# An antibody Fv against a SnoaL-like protein from Muriicola

The starting design is an antibody Fv that meets its target, a SnoaL-like domain-containing protein from Muriicola, mostly through its VH loops. Every structure here is a computer prediction, and every effect on binding is judged from those models rather than measured.

Target sequence: METIEHVITLEKEALNQWSKANPLGYGIHAHKDQIYFDNLGAQDQIEGKEKIGEYVKETFAQLQPHNYELVGLKARQYGDVVILSYRYHPTMPDGSPSAQWAATVVYALIDSKWQLVHASWVMLKPPGMG

Starting design: VH: QVQLVQSGAEVKKPGASVKVSCKASGYTFLIFYMHWVRQAPGQGLEWMGWIFPYDGSTNYTQMFQGRVTMTRDTSISTAYMEVSRLRSDDTAVYYCARGPSIFGLSLKNEVWGKGTTVTVSS VL: QSALTQPPSASGSPGQSVTISCTGTSSDVGYGNYLSWYQQHPGKAPKLMIYEVSKRPSGVPDRFSGSKSGNTASLTVSGLQAEDEADYYCSSLTEKFILVFGGGTKLTVL

Here is the predicted structure of the unmutated complex.
């Protein structure tokens, strides 16, 4: 398997946990020193897998099961680093609107494992706005 | 435990303004829309609008355009609703209620404030 | 704002069943899953009894049930008890998160 396809598989595994309403499951491939940003409660960024888990569990406690589509997925490899960029388009089972996101995530080869070292999530389109 | 605590009763004269507060606790204030709903004595429930605390965006019912202002202070998880140019028929109980989240419409309004009575009389 | 039409009153004796209707359009009742029912006792805030047409929040007795057929939603209260005497409102939540309320039904327990 090419490295890029392997890293995309890892990210999709994490997103599948999220889409089953398991917010901590997004971190299954996270490095202990991961940096996380979002444009909600993490605007000052959060360092460390454990602190990110605490934030995500509290902030997204109302996450609901849903399907999703990755839109405009791009991947670039620079040695032992892979950068993924995509838009996250959830589809709720009841058809209700949900927030749409842009994500940039970075995986690095550390201790012979590809691990998530950075994630940036930007809410682009809140629901309710049409 | 999710709670919405509203400010106390107000007595106002016609032409004045009133600002009602709604302090949220026990959930992530930023990601849930907040509804404001009023009920005049002996009347039904009337939706006034919502505020989205993350960016402060609002949607007001047509009847209140130009007279209502909804704001929030995210540092204290508090929403505000202000009605200007009060009339006697603005006498009502005003409720805040937690609306849907950024994760969809499949939300129940589990939590309502207890209401704030606003009386407008000369 | 869409109108949701409810009967102004309903009544029943203890132990009987009472059904309250809520009629709207195909967009707010027919195709929508965003219909709710609220119970309101005098001087108190509304309490959510049914959401998404037929789902009960935790703590709401199963003698409260909701359904819809075409453009009419129904709240059924079975095993009627004295404390069920209250005003009942249907509501619809639109895709722009606008709440539309019915006019309310006063339920009297005889």

Numbering is sequential along each chain, without an antibody scheme. Binder residues carry a VH or VL label, and unlabelled ones belong to the target.

In CDR-H3, VH Ile102 lies against the target's Trp101, Met123 and Pro127 while its backbone hydrogen-bonds to Ser98 and Ala99. Next door, VH Phe103 meets Trp18, Phe60, Gln62 and Leu63. In CDR-H2, VH Phe52 and VH Tyr54 flank Met123, and VH Tyr33 and VL Phe97 both lean on Pro127.

## CDR-H3 and the neighbouring VH loops

Trial 1 puts proline in place of VH Leu105 in CDR-H3, and predicted affinity rises. Leucine touches the target's Ser96 and Pro97, while proline keeps only Ser96. Elsewhere, VH Tyr33 moves its hydrogen bond from the backbone of Pro127 to that of Gly128. Proline restricts backbone motion, so it may help by steadying the loop. The mutation is kept.

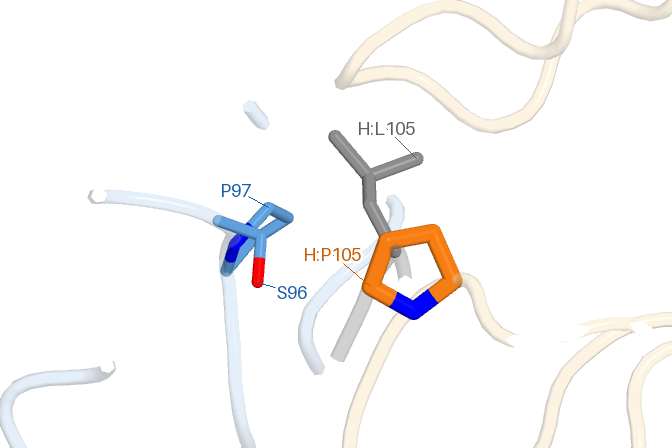
Proline in place of VH Leu105 near Ser96 and Pro97, with the old side chain gray, the new one orange and target residues blue. The close-ups each come from a single predicted structure, whose polar contacts are dashed; the text goes by what most predictions agree on, which may be fewer bonds.

Trial 2 tries tyrosine in place of VH Ile31 and leucine in place of VH Phe32, both in CDR-H1, with tryptophan in place of VH Pro105. It ranks far worse. The old residues touch Leu40, Thr59, Gln62 and Ser96, but the variant cannot be placed reliably on the target. The two larger side chains may crowd the interface, though no single mutation can be blamed.

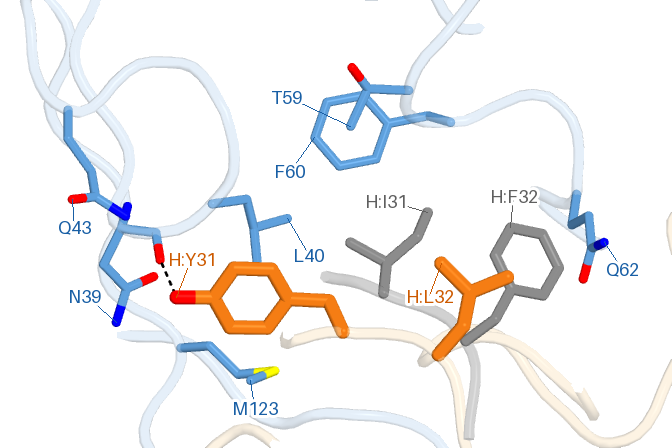
Tyrosine in place of VH Ile31 and leucine in place of VH Phe32, with the target's Leu40, Thr59 and Gln62.

With phenylalanine in place of VH Tyr54 and asparagine in place of VH Ser101 in CDR-H3, trial 3 is a better predicted binder. The ring gives up a hydrogen bond to Asn39 but stays against Asn39, Leu40 and Met123, suggesting that this largely greasy patch needs the ring more than the hydroxyl. The asparagine, like the serine, only grazes Gln62 and Pro127. The contacts do not show which mutation helps, and both carry forward.

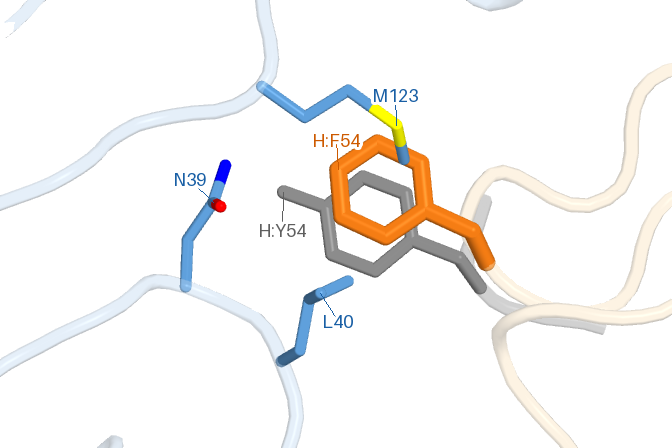
Phenylalanine in place of VH Tyr54, beside the target's Asn39, Leu40 and Met123.

Trial 4 combines serine in place of VH Thr28 in CDR-H1, lysine in place of VH Phe103 and phenylalanine in place of VH Pro105. Predicted affinity falls steeply, and no dependable pose emerges. Lysine would bring a charge where a ring nestles against Trp18, Phe60 and Leu63, which is plausibly costly. However, the residues touching Thr59 and Ser96 change too.

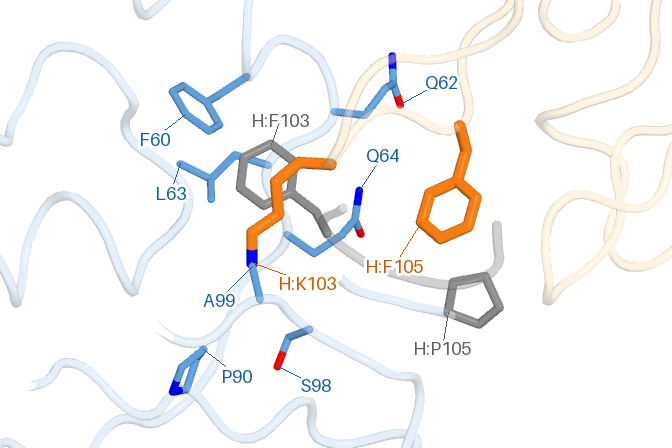
Lysine in place of VH Phe103 and phenylalanine in place of VH Pro105, with the target's Phe60, Gln62, Leu63 and Ser98.

Threonine in place of VH Ile102, alone in trial 5, makes a far poorer predicted binder. Both backbone hydrogen bonds survive, but the smaller, more polar side chain keeps only Met123, losing Trp101 and Pro127. VH Phe103 also slips off Gln62. A new hydrogen bond from VH Asn101 to Gln62 does not compensate, which suggests that filling this hydrophobic site matters more.

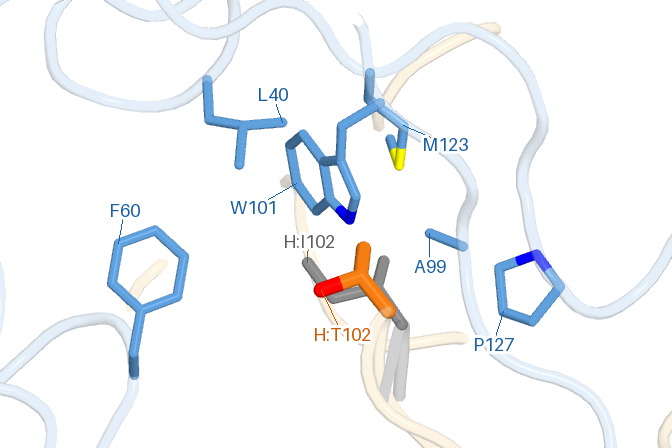
Threonine in place of VH Ile102, with the target's Trp101, Met123 and Pro127.

## CDR-L1 and the patch under CDR-H2

Trial 6 puts leucine in place of VL Gly32 in CDR-L1 and ranks about level with the best design so far. Neither residue touches the target consistently, and the mutation is set aside.

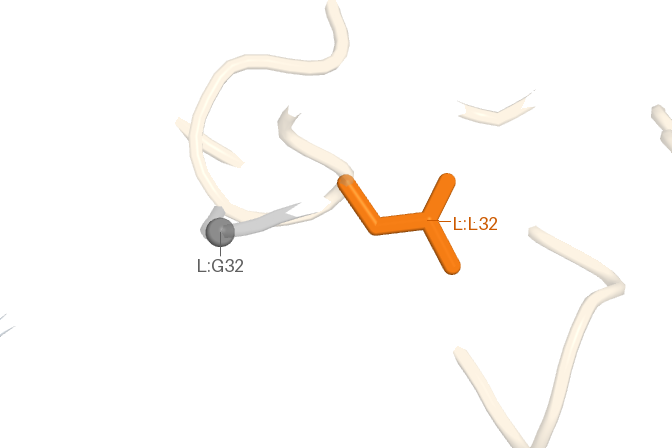
Leucine in place of VL Gly32, with the old binder laid onto the new pose and no target residue near enough to draw.

Trial 7 brings methionine in place of VH Phe54, phenylalanine in place of VH Ile102 and threonine in place of VL Lys96 in CDR-L3. It ranks far worse. Methionine holds Met123 but lets go of Asn39 and Leu40, and threonine loses the lysine's contact with Gly130. The new phenylalanine keeps the isoleucine's contacts and adds Phe60 and Ala99. Touching more residues need not mean fitting better, although its own effect is not isolated here.

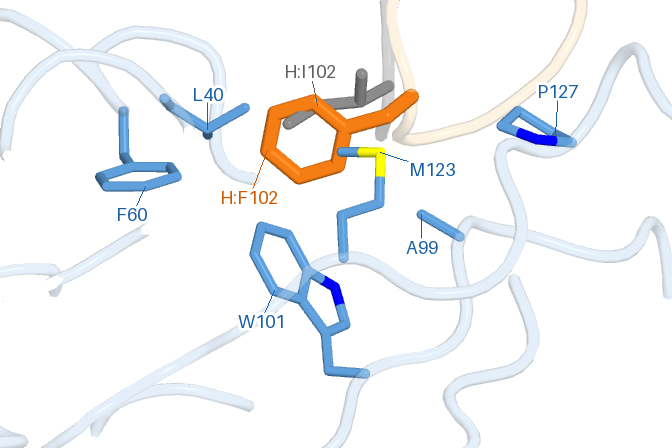
Phenylalanine in place of VH Ile102, with the target's Phe60, Ala99, Trp101, Met123 and Pro127.

Trial 8 has asparagine in place of VH Thr28, isoleucine in place of VH Phe54 and valine in place of VL Tyr34 in CDR-L1, and predicted affinity falls. Asparagine only brushes Thr59, and isoleucine reaches Leu40 but neither Asn39 nor Met123. Valine loses the tyrosine's contact with Ser96 and its hydrogen bond to Asp94. Both branched side chains seem too short to replace the rings, but any of these losses could contribute.

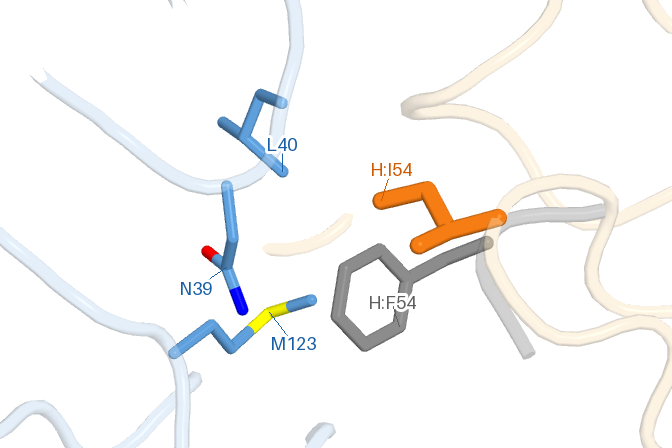
Isoleucine in place of VH Phe54, with the target's Asn39, Leu40 and Met123.

Asparagine in place of VH Asp55 in CDR-H2 leaves predicted affinity essentially unchanged in trial 9. Either residue just skims Pro126, and asparagine also skims Met129. Nearby contacts reshuffle, but the negative charge seems to matter little. The aspartate stays.

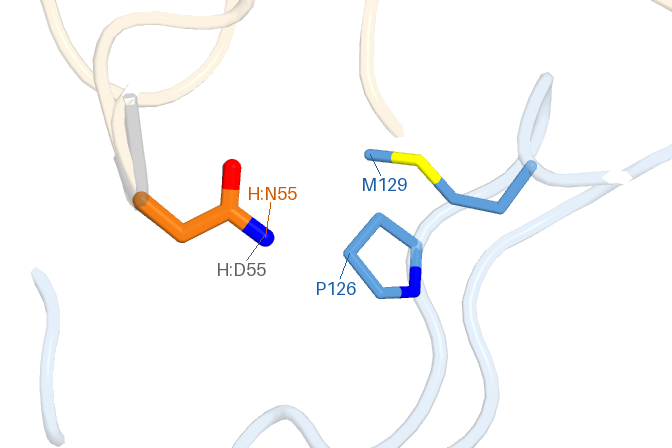
Asparagine in place of VH Asp55, near the target's Pro126 and Met129.

Trial 10, valine in place of VL Leu35 in CDR-L1, ranks much the same as the best design so far. Neither side chain makes lasting contact with the target, and the mutation is not adopted.

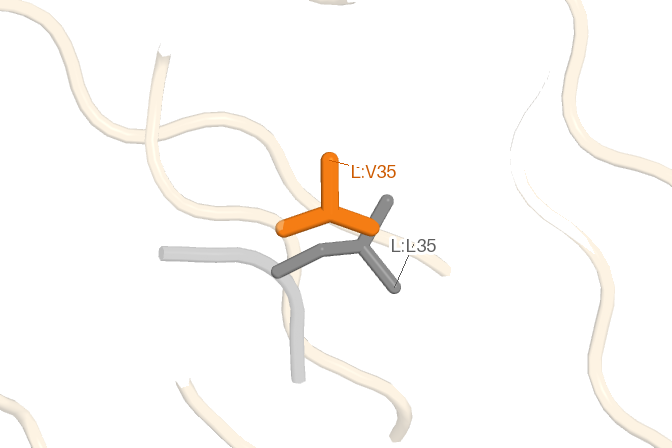
Valine in place of VL Leu35, with no target residue close enough to show.

## The rings around Pro126 and Pro127

Trial 11 uses asparagine in place of VH Phe52, tyrosine in place of VH Phe54 and tryptophan in place of VL Phe97 in CDR-L3. The result is a far poorer predicted binder, in a shifted pose. Asparagine abandons Met123 and Pro126, while tryptophan trades Pro97, Pro127 and Gly128 for Met129. The tyrosine touches Leu40, Met123 and Pro126. Since the starting design accommodates that tyrosine, the other two mutations are likelier causes.

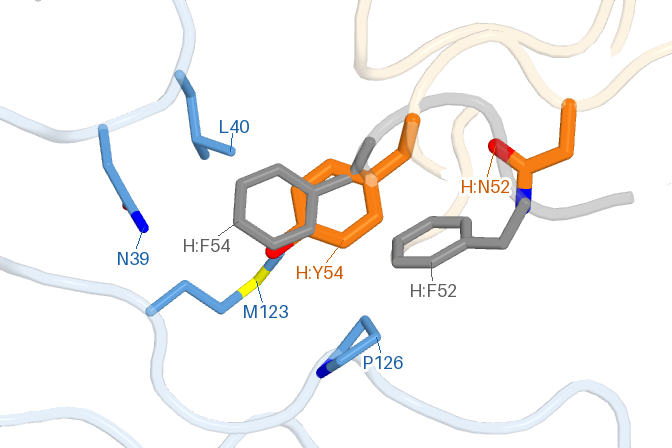
Tyrosine in place of VH Phe54 and asparagine in place of VH Phe52, with the target's Leu40, Met123 and Pro126.

In trial 12, with tyrosine in place of VH Phe32, leucine in place of VH Tyr33 in CDR-H1 and aspartate in place of VH Asn109 in CDR-H3, predicted affinity drops sharply. Leucine loses the tyrosine's hold on Pro127 and Gly128, hydrogen bond included. The new tyrosine loosens contact with Gln62, which aspartate, like asparagine, hardly reaches. Aromatic rings pack well against proline, so losing VH Tyr33 is a reasonable but unproven explanation.

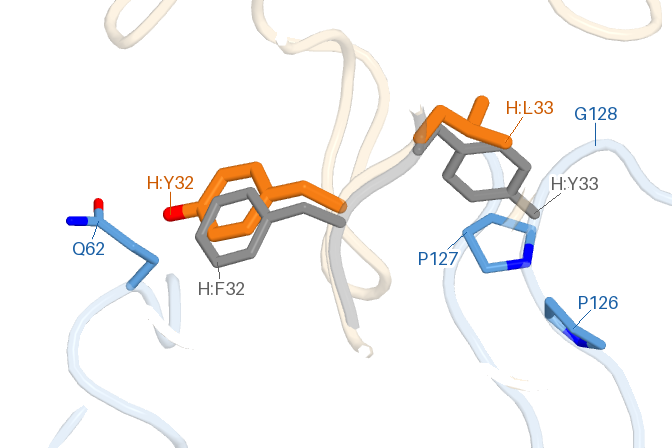
Leucine in place of VH Tyr33 and tyrosine in place of VH Phe32, with the target's Gln62, Pro127 and Gly128.

Trial 13 pairs tyrosine in place of VH Phe52 with phenylalanine in place of VL Glu95 in CDR-L3, and ranks far worse. The tyrosine keeps Pro126 but loses Met123. The glutamate grazes Pro97 and Pro127, whereas its replacement grazes Met129. The pose shifts, and VH Tyr33 comes off Pro127. Either an added hydroxyl beside Met123 or the extra VL bulk could be responsible.

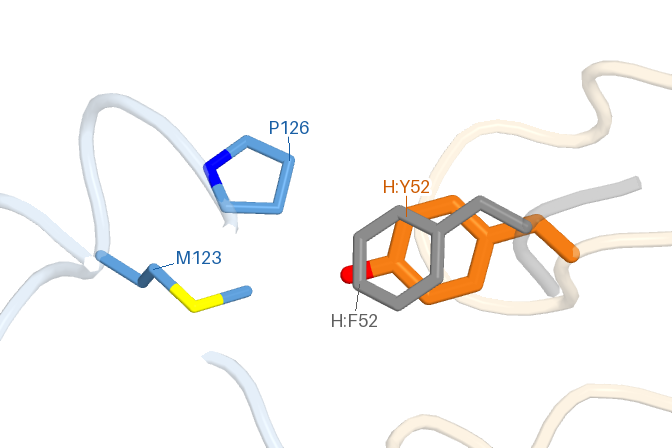
Tyrosine in place of VH Phe52, beside the target's Met123 and Pro126.

## The VL loops

Trial 14 combines leucine in place of VL Gly32, valine in place of VL Leu35 and isoleucine in place of VL Leu93 in CDR-L3. Predicted affinity rises, and all three are kept. VL Leu32 now rests on Asp94 and Ser96, while the other two stay clear of the target. VH Trp50 gains Met129, and VH Phe103 loses a backbone hydrogen bond to Ser98. The first two mutations make little difference singly, so the combination may reposition CDR-L1. The isoleucine is never tested alone.

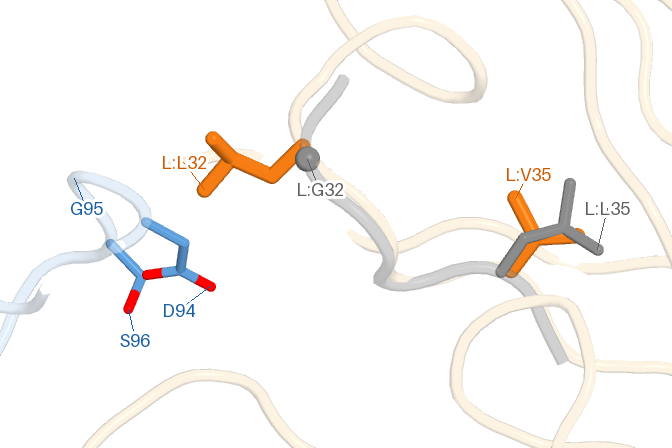
Leucine in place of VL Gly32 and valine in place of VL Leu35, with the target's Asp94, Gly95 and Ser96.

## What this target wants

The best design overall comes from trial 14. It carries VH Phe54, VH Asn101, VH Pro105, VL Leu32, VL Val35 and VL Ile93, has a confidently modelled interface and ranks far better than the start.

Final design: VH: QVQLVQSGAEVKKPGASVKVSCKASGYTFLIFYMHWVRQAPGQGLEWMGWIFPFDGSTNYTQMFQGRVTMTRDTSISTAYMEVSRLRSDDTAVYYCARGPNIFGPSLKNEVWGKGTTVTVSS VL: QSALTQPPSASGSPGQSVTISCTGTSSDVGYLNYVSWYQQHPGKAPKLMIYEVSKRPSGVPDRFSGSKSGNTASLTVSGLQAEDEADYYCSSITEKFILVFGGGTKLTVL

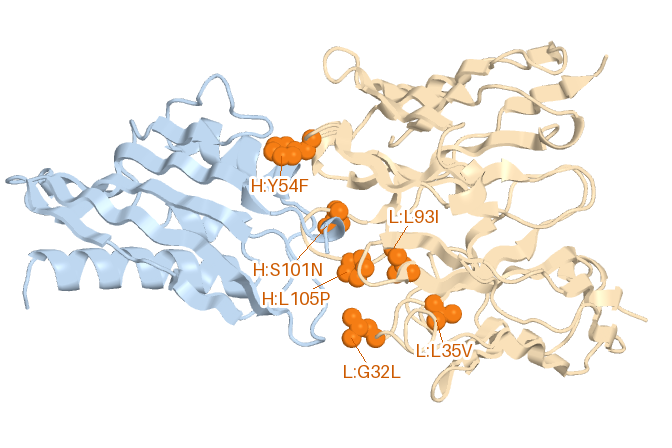
The whole final complex, with the target pale blue, the binder pale orange and side chains that differ from the start as orange spheres.

The predictions favor a hydrophobic CDR-H3 tip, with VH Ile102 against the target's Trp101 and Met123, VH Phe103 against Trp18 and Phe60, and a compact proline at VH 105. Around it they favor rings: VH Phe52 and VH Phe54 flanking Met123, VH Tyr33 and VL Phe97 on Pro127, and VL Tyr34 hydrogen-bonded to Asp94. At the edge, VL Leu32 is favored together with its two companion mutations.

The clearest thing to avoid is a small polar residue at VH 102. Charge at VH 103, large rings at VH 105 and replacing the rings around Met123 and Pro127 with other shapes also look unfavorable, though that evidence comes only from combined mutations.